Researcher: The target is a DUF2508 family protein from Eubacteriales.

Target sequence: MMEHTDANKHVLKLSEEKQHEHLLDEIKEVSRLLACNRQWFELESNQDMIEACIYEDRALQARYRHLLDVAKQQGIAVPPFETYF

Starting nanobody, numbered sequentially along the chain: QVQLVETGGGLVQPGGSLRLSCAASGFTFNIYRWGWARQVPGKGLEWVSYIFADGRTYYQDSVKGRFTISRDNAKSTVYLQMNSLKPEDTAVYYCATMYIDIRTRYAGISWGQGTQVTVSS

Modelled complex:
């Protein structure tokens, strides 16, 4: 019993660490997509194409806010957005 | 890195058609977005069309109804069907992709080397 309880705690700790790493990786991905989308914007100031980029920026920002809320709920420290580059 | 190869450019008469293709290869990646841009002689680079992973498409007004962007995910290829070509469509056309490397989660942008389209009598 004690040995199985200790093994279960170890597995759970590893699982939590893997989940935290995945969350941070997803935050990093969204941060890079935001930066890439903004770079895409800077190539050309065609008004017809600007609307598509604005909608994508808003969607990525909403996803980013959600991921930060999840991190806050789990007590995970997240570096500022720009440091993931 | 994702490498992009464009084909299908050339010389065509006004009113003619061309189909551009762009094939992606490289490491394991997901495509977030494809785009076609062009550089008209004496002008800067401008976006012509986007296609997103979910299939949404956008076109600049000057090509709406004449150009169609499409993709074939199995071949990692994007197409630009250009109909009713006009002399002002003369440009170097570049394909671009915004991708995500599956292993590293790195998101980046890759560009092709460009293909010349010339619309002239």
């Amino acid at each position: 019993m004690m040995e199985h309880t200790d093994a279960n705690k170890h597995v759970l700790k590893l699982s939590e660490e893997k989940q935290h790493e995945h969350l941070l990786d997803e935050i990093k991905e969204v941060s890079r997509l935001l930066a890439c989308n903004r770079q895409w914007f800077e190539l050309e100031s065609n008004q017809d194409m600007i609307e598509a980029c604005i909608y994508e920026d808003r969607a990525l920002q909403a996803r980013y806010r959600h991921l930060l809320d999840v991190a806050k709920q789990q007590g995970i420290a997240v570096p500022p957005f720009e440091t993931y580059f | 890195q994702v490498q992009l190869v464009e084909t299908g450019g050339g010389l065509v008469q006004p009113g003619g058609s061309l189909r551009l293709s762009c094939a992606a290869s490289g490491f394991t990646f997901n495509i977030y977005r494809w785009g076609w841009a062009r550089q008209v002689p004496g002008k800067g680079l401008e976006w012509v069309s986007y296609i997103f992973a979910d299939g949404r498409t956008y076109y600049q007004d000057s090509v709406k109804g004449r150009f169609t962007i499409s993709r074939d995910n199995a071949k990692s290829t994007v197409y630009l069907q250009m109909n009713s070509l006009k002399p002002e469509d003369t440009a170097v056309y570049y394909c671009a992709t915004m991708y995500i490397d599956i292993r590293t989660r790195y998101a980046g942008i890759s560009w092709g080397q460009g293909t010349q389209v010339t619309v002239s009598s």

Modeller: All the structures and outcomes here are model predictions, not experimental measurements.

Researcher: What happens with G35E in CDR1 and Y58F in CDR2?

Modeller: The pair is strongly disfavored by the calculation. In the starting design, binder Gly35 grazes target Trp40 and binder Tyr58 rests on target Ala52. The candidate has no reliable pose. Putting a charged side chain where glycine leaves room beside Trp40 seems a bigger disturbance than removing a hydroxyl, but the two effects cannot be separated.

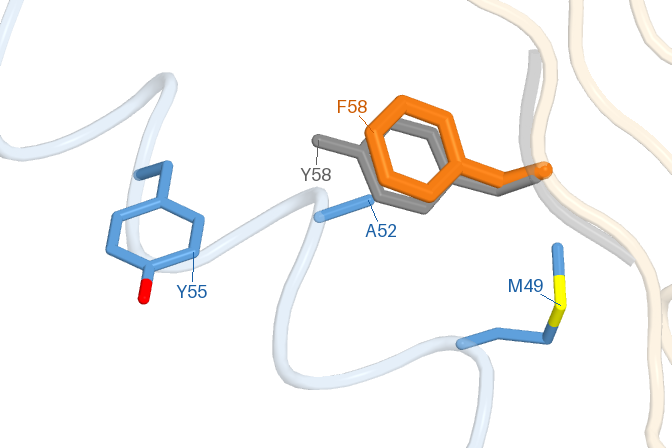
Y58F overlaid on the starting pose near target Met49, Ala52 and Tyr55, with the old side chain gray, the new one orange and target residues blue. Dashes in these pictures mark polar contacts in a single prediction; the description keeps to bonds found in a majority of the models.

Researcher: And T97V with I109F, both in CDR3?

Modeller: That is a predicted loss. Binder Thr97 only brushes target Trp40, and valine makes no stable contact. Binder Ile109 lies against target Cys36, Gln39 and Trp40, whereas phenylalanine misses Cys36. Other contacts shift too: binder Arg33 gains a salt bridge to target Glu56, binder Tyr50 trades target Ala52 and Cys53 for Glu44, and binder Trp47 leaves target Met49. The new polar contacts may not repay the lost packing.

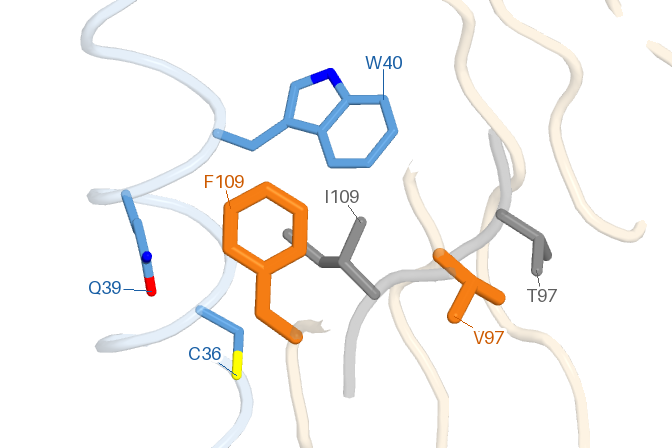
I109F and T97V, with target Cys36, Gln39 and Trp40.

Researcher: What does I109F do alone?

Modeller: It is also disfavored, and the model cannot place the nanobody with confidence. So this mutation is enough to hurt the starting design. Perhaps, with these neighbors, a rigid ring fits the surface around target Cys36 and Trp40 less easily than isoleucine.

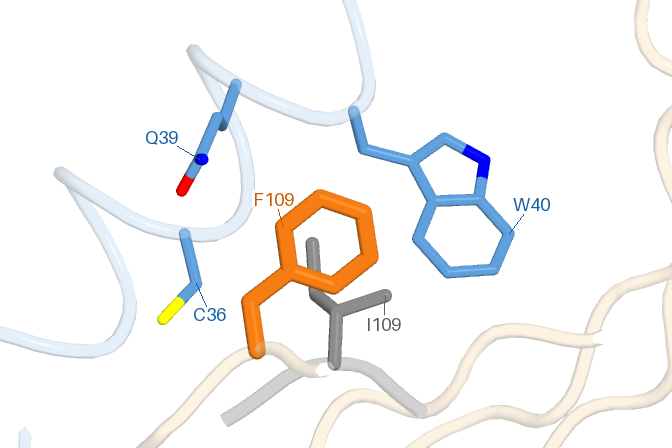
I109F beside target Cys36, Gln39 and Trp40.

Researcher: How about Y32V in CDR1 with Y58S?

Modeller: The predicted loss is large, and the pose becomes uncertain. Binder Tyr32 uses its ring against target Leu33 and hydrogen-bonds to target Glu56. Valine is shorter and has no hydroxyl, while serine offers little to replace binder Tyr58 against target Ala52. Either missing ring could matter.

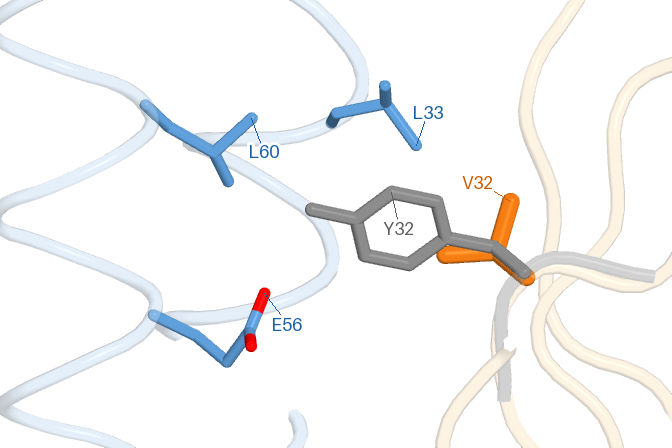
Y32V with target Leu33, Glu56 and Leu60.

Researcher: Suppose we combine G35S with Y106S in CDR3.

Modeller: The calculation disfavors that heavily. Binder Tyr106 lies along target Arg32 and hydrogen-bonds to it, which serine may be too short to do. Binder Gly35, next to target Trp40, also acquires a side chain. Both candidates that fill position 35 lack a dependable pose, but each carries another mutation, so a need for glycine is only a suspicion.

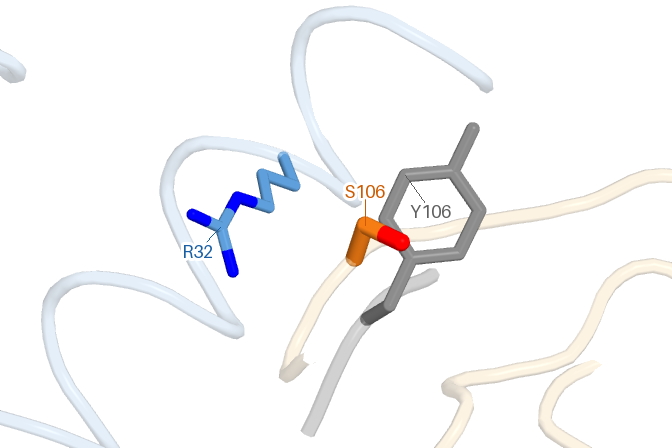
Y106S and target Arg32.

Researcher: What about R33F in CDR1?

Modeller: It brings a large predicted loss, with no clear docking arrangement. Binder Arg33 lies against target Trp40 while hydrogen-bonding to target Asn37. Phenylalanine could supply a nonpolar surface but not that bond, which suggests the site needs arginine's reach and polar tip.

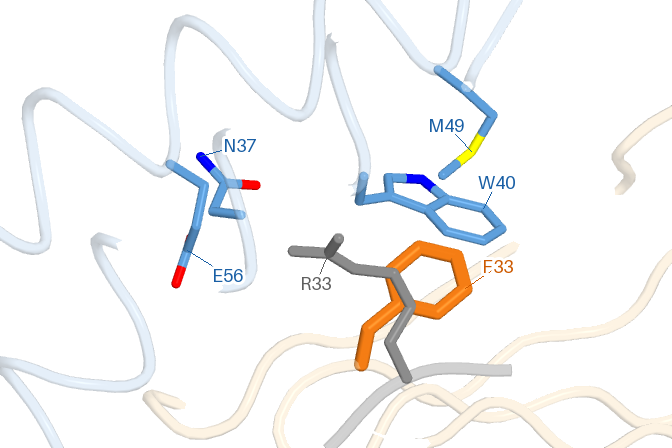
R33F among target Asn37, Trp40, Met49 and Glu56.

Researcher: How does A107L with I109Y fare in CDR3?

Modeller: It is strongly disfavored. Binder Ala107 sits against target Arg32 and Leu33, and its backbone hydrogen-bonds to Arg32. Binder Ile109 covers target Cys36, Gln39 and Trp40. Enlarging both may crowd the loop away from the helix, though without a trustworthy pose I cannot say which is responsible.

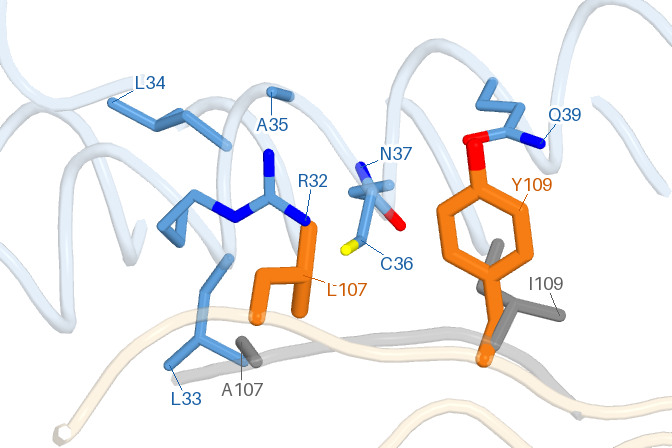
I109Y and A107L overlaid on the starting pose, along the target stretch from Arg32 to Gln39.

Researcher: And Y58R by itself?

Modeller: Again the predicted loss is large, and no pose is convincing. A flexible, charged side chain replaces the binder ring that rests on target Ala52. That small nonpolar patch probably suits tyrosine better. Position 58 is evidently sensitive, so it may also contribute to the losses with Y58F and Y58S.

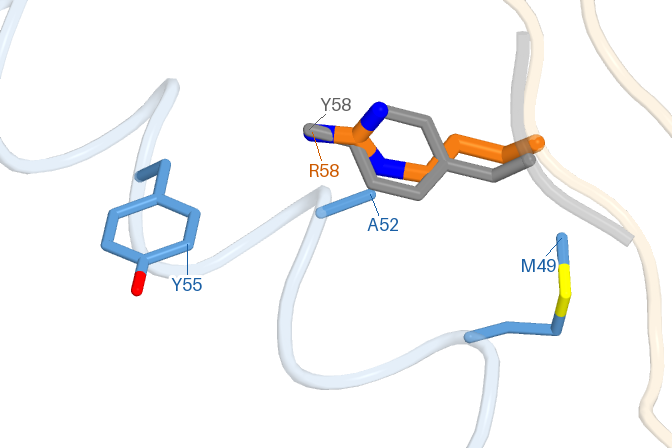
Y58R overlaid on the starting pose near target Met49, Ala52 and Tyr55.

Researcher: What comes of Y50D and F52R in CDR2?

Modeller: Together they are heavily disfavored, leaving the placement unresolved. Binder Tyr50 hydrogen-bonds to target Trp40 and lies against Trp40, Met49, Ala52 and Cys53. Binder Phe52 leans on target Glu56. Arginine might in principle pair with that glutamate, but aspartate would bring a charge into a largely nonpolar patch, which is a plausible cost.

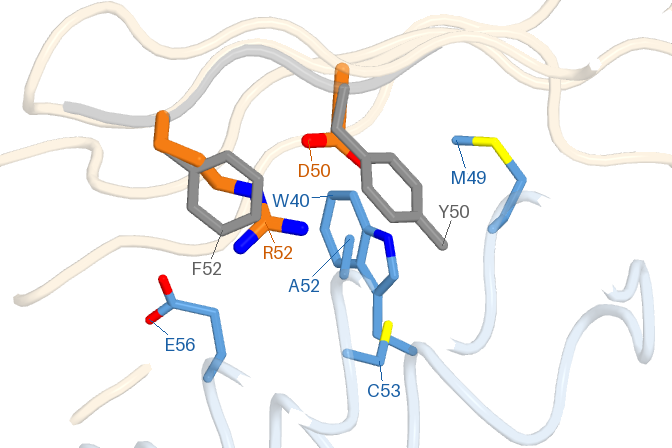
Y50D and F52R overlaid on the starting pose, with target Trp40, Met49, Ala52, Cys53 and Glu56.

Researcher: What about A96P, at the base of CDR3?

Modeller: The calculation gives a large loss and no credible pose. Binder Ala96 sets its methyl group against target Trp40. Proline restricts the backbone and removes its amide hydrogen, so it may distort the strand that supports the loop.

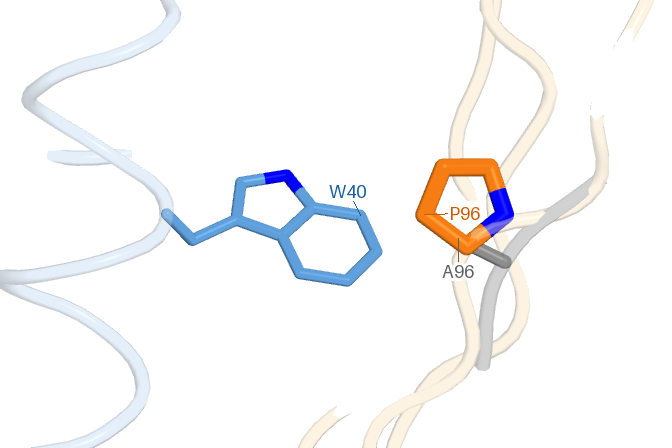
A96P beside target Trp40.

Researcher: And Y50V in CDR2?

Modeller: That is a predicted gain, and it replaces the starting design as the current lead. Binder Val50 still touches target Trp40, but gives up tyrosine's hydrogen bond and its contacts with target Met49, Ala52 and Cys53. In return, binder Trp47 forms a backbone-to-backbone hydrogen bond with target Glu44, the backbone of binder Tyr59 bonds to target Asn46, and binder Tyr58 reaches target Asp48. A smaller side chain that stays nonpolar, unlike aspartate, seems to let the target's loop settle closer.

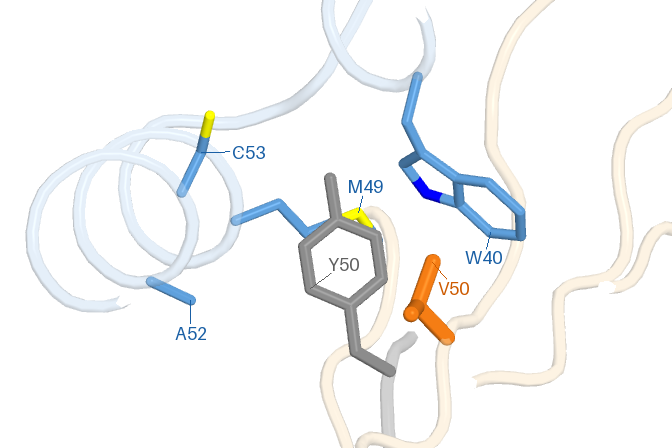
Y50V with target Trp40, Met49, Ala52 and Cys53.

Researcher: On that lead, how do M98I and I109F fare in CDR3?

Modeller: The calculation favors them, and both carry forward into the current lead. Binder Ile98 keeps methionine's contacts with target Cys36 and Trp40 but lets go of target Leu33. Binder Phe109 covers target Gln39 and Trp40 without isoleucine's contact with Cys36, and binder Tyr106 leaves target Phe85. These losses do not explain the gain. Since I109F alone hurts the starting design, its effect may depend on the residues at 50 and 98, or M98I may outweigh it.

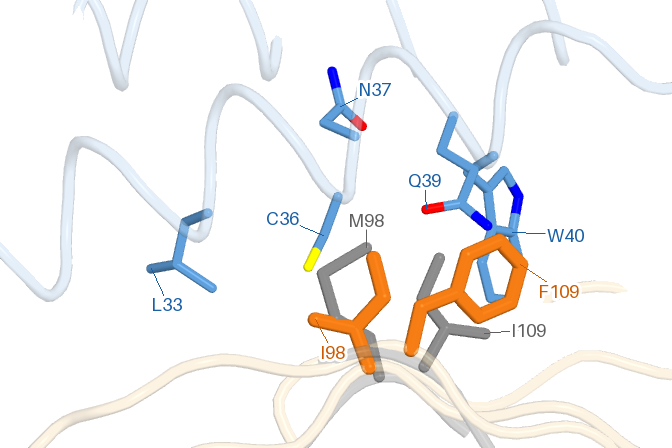
M98I and I109F with target Leu33, Cys36, Asn37, Gln39 and Trp40.

Researcher: What happens with I102R and Y106D in the same loop?

Modeller: They give a predicted gain, and the current lead takes both. Binder Asp106 replaces tyrosine's packing and hydrogen bond at target Arg32 with a salt bridge, and also touches target Lys28. The backbone of binder Ala107 loses its bond to Arg32. Binder position 102 has no lasting target contact before or after. An acid suits this basic patch in a way neutral serine cannot, so it is the likelier contributor, although neither mutation appears alone.

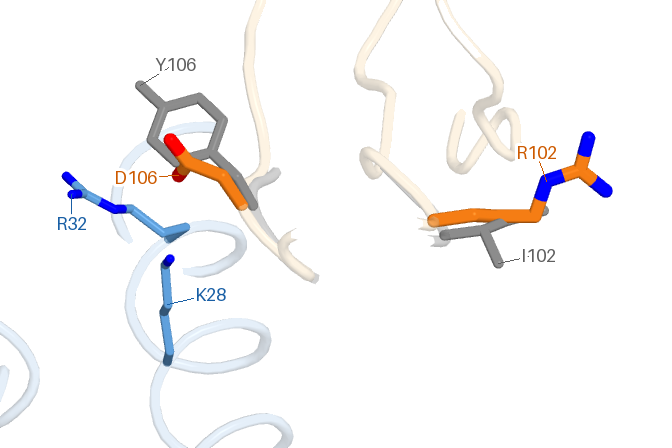
Y106D and I102R, with target Lys28 and Arg32.

Researcher: How about N30R in CDR1 with G108M in CDR3?

Modeller: This candidate is disfavored relative to the current lead. Binder Arg30 makes a salt bridge with target Glu29, where asparagine has no stable contact, and binder Arg105 is no longer near the like charge of target Arg63. Binder Met108 only grazes target Cys36, as glycine does. The charge changes look helpful, so the contacts leave the loss unexplained.

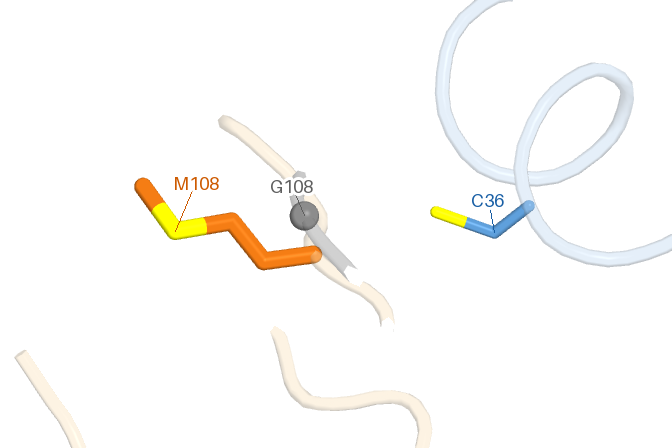
G108M near target Cys36.

Researcher: And A96G with I98F in CDR3?

Modeller: The predicted loss is large, with no well-defined pose. Glycine removes the methyl group that binder Ala96 holds against target Trp40 and loosens the backbone. Phenylalanine may be too bulky for the space binder Ile98 fills by target Cys36 and Trp40. Either could unsettle this nonpolar cluster.

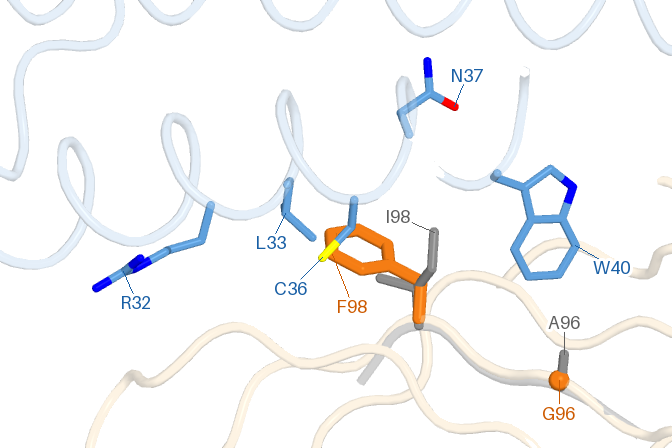
I98F and A96G overlaid on the lead's pose, with target Arg32, Leu33, Cys36, Asn37 and Trp40.

Researcher: What does G108M do on its own?

Modeller: It is a predicted loss. Binder Met108 merely skims target Arg32 and Cys36, and binder Asp61 comes near the like charge of target Asp48. The loop may need glycine's flexibility more than this extra surface. The mutation could therefore account for the loss when it is paired with N30R.

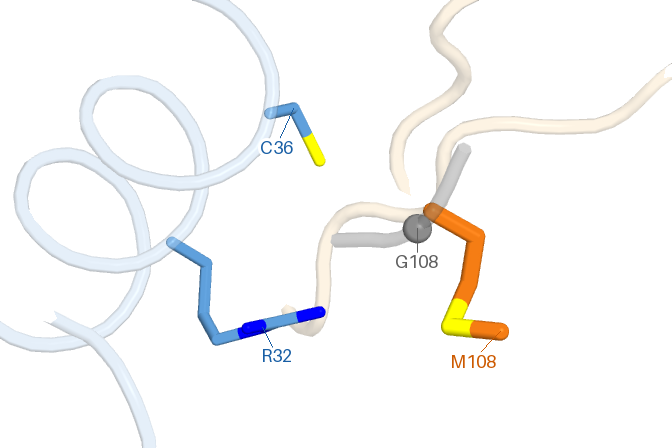
G108M with target Arg32 and Cys36.

Researcher: What about T97S with I98T in CDR3?

Modeller: The calculation strongly disfavors the pair and finds no secure placement. Binder Thr97 is only at the edge of target Trp40, but binder Ile98 lies directly on target Cys36 and Trp40. Threonine is smaller and more polar, so poorer packing at 98 is plausible, though T97S may share the blame.

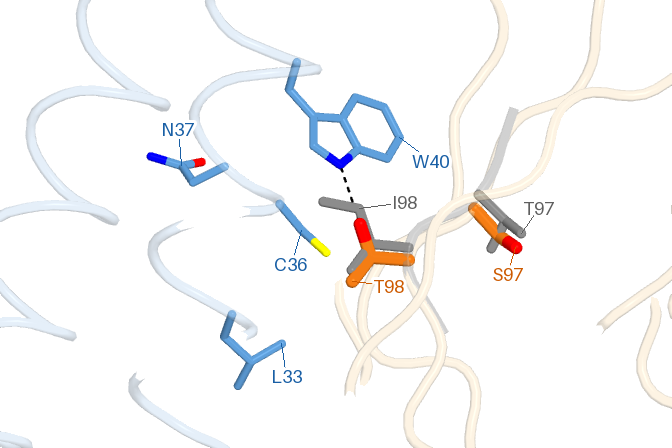
I98T and T97S, with target Leu33, Cys36, Asn37 and Trp40.

Researcher: And R105K in CDR3?

Modeller: The prediction is essentially unchanged, and the current lead keeps arginine. Binder Arg105 touches target Asp25 and Glu29 and forms a salt bridge with Glu29, but sits near positively charged target Arg63. Lysine retains only the Asp25 contact. Losing an attraction and a repulsion together may roughly cancel out.

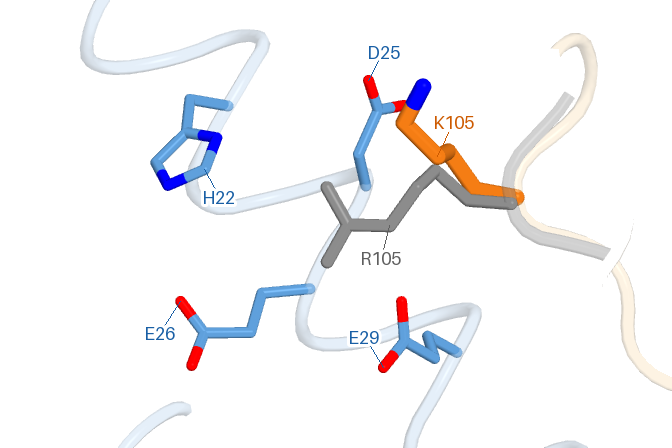
R105K with target His22, Asp25, Glu26 and Glu29.

Researcher: Which design is best overall?

Modeller: The one carrying Y50V, M98I, I102R, Y106D and I109F. It shows a large predicted gain over the start, and its modelled interface is confident.

Final sequence: QVQLVETGGGLVQPGGSLRLSCAASGFTFNIYRWGWARQVPGKGLEWVSVIFADGRTYYQDSVKGRFTISRDNAKSTVYLQMNSLKPEDTAVYYCATIYIDRRTRDAGFSWGQGTQVTVSS

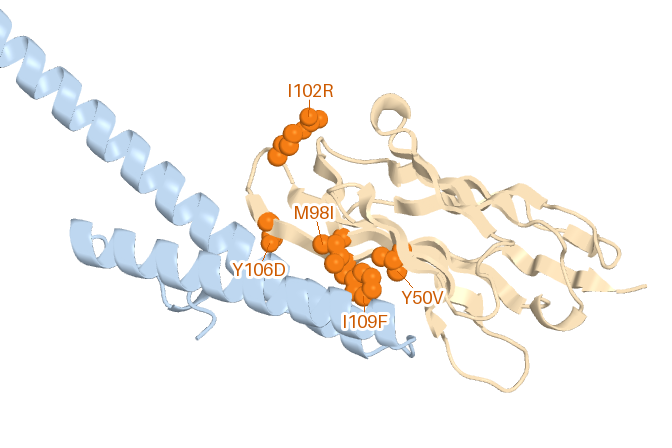
The whole final complex, with the target pale blue, the binder pale orange and side chains that differ from the start as orange spheres.

Researcher: So what does this target want from a binder?

Modeller: The predictions favor a close, mostly nonpolar fit around target Trp40. Binder Trp47, Val50, Ala96, Ile98 and Phe109 supply it, although phenylalanine at 109 is favored only in the company of Val50 and Ile98. A compact side chain at 50 appears to let the binder's backbone hydrogen-bond to the target loop at Glu44 and Asn46.

Around that center, they favor keeping binder Arg33 to reach target Asn37, binder Tyr32 against target Leu33 and Glu56, and binder Phe52 and Tyr58 over target Ala52. Complementary charges line the edges: binder Asp106 meets target Arg32, binder Arg56 meets target Glu56, and binder Lys64 meets target Asp48. Binder position 105 accepts either arginine or lysine.

They argue against phenylalanine at binder position 33, arginine at 58, proline at 96 and methionine in place of Gly108. Less certainly, since the evidence comes from paired mutations, they also argue against enlarging binder Gly35 or Ala107, placing a charge at 50, or making 98 aromatic or polar.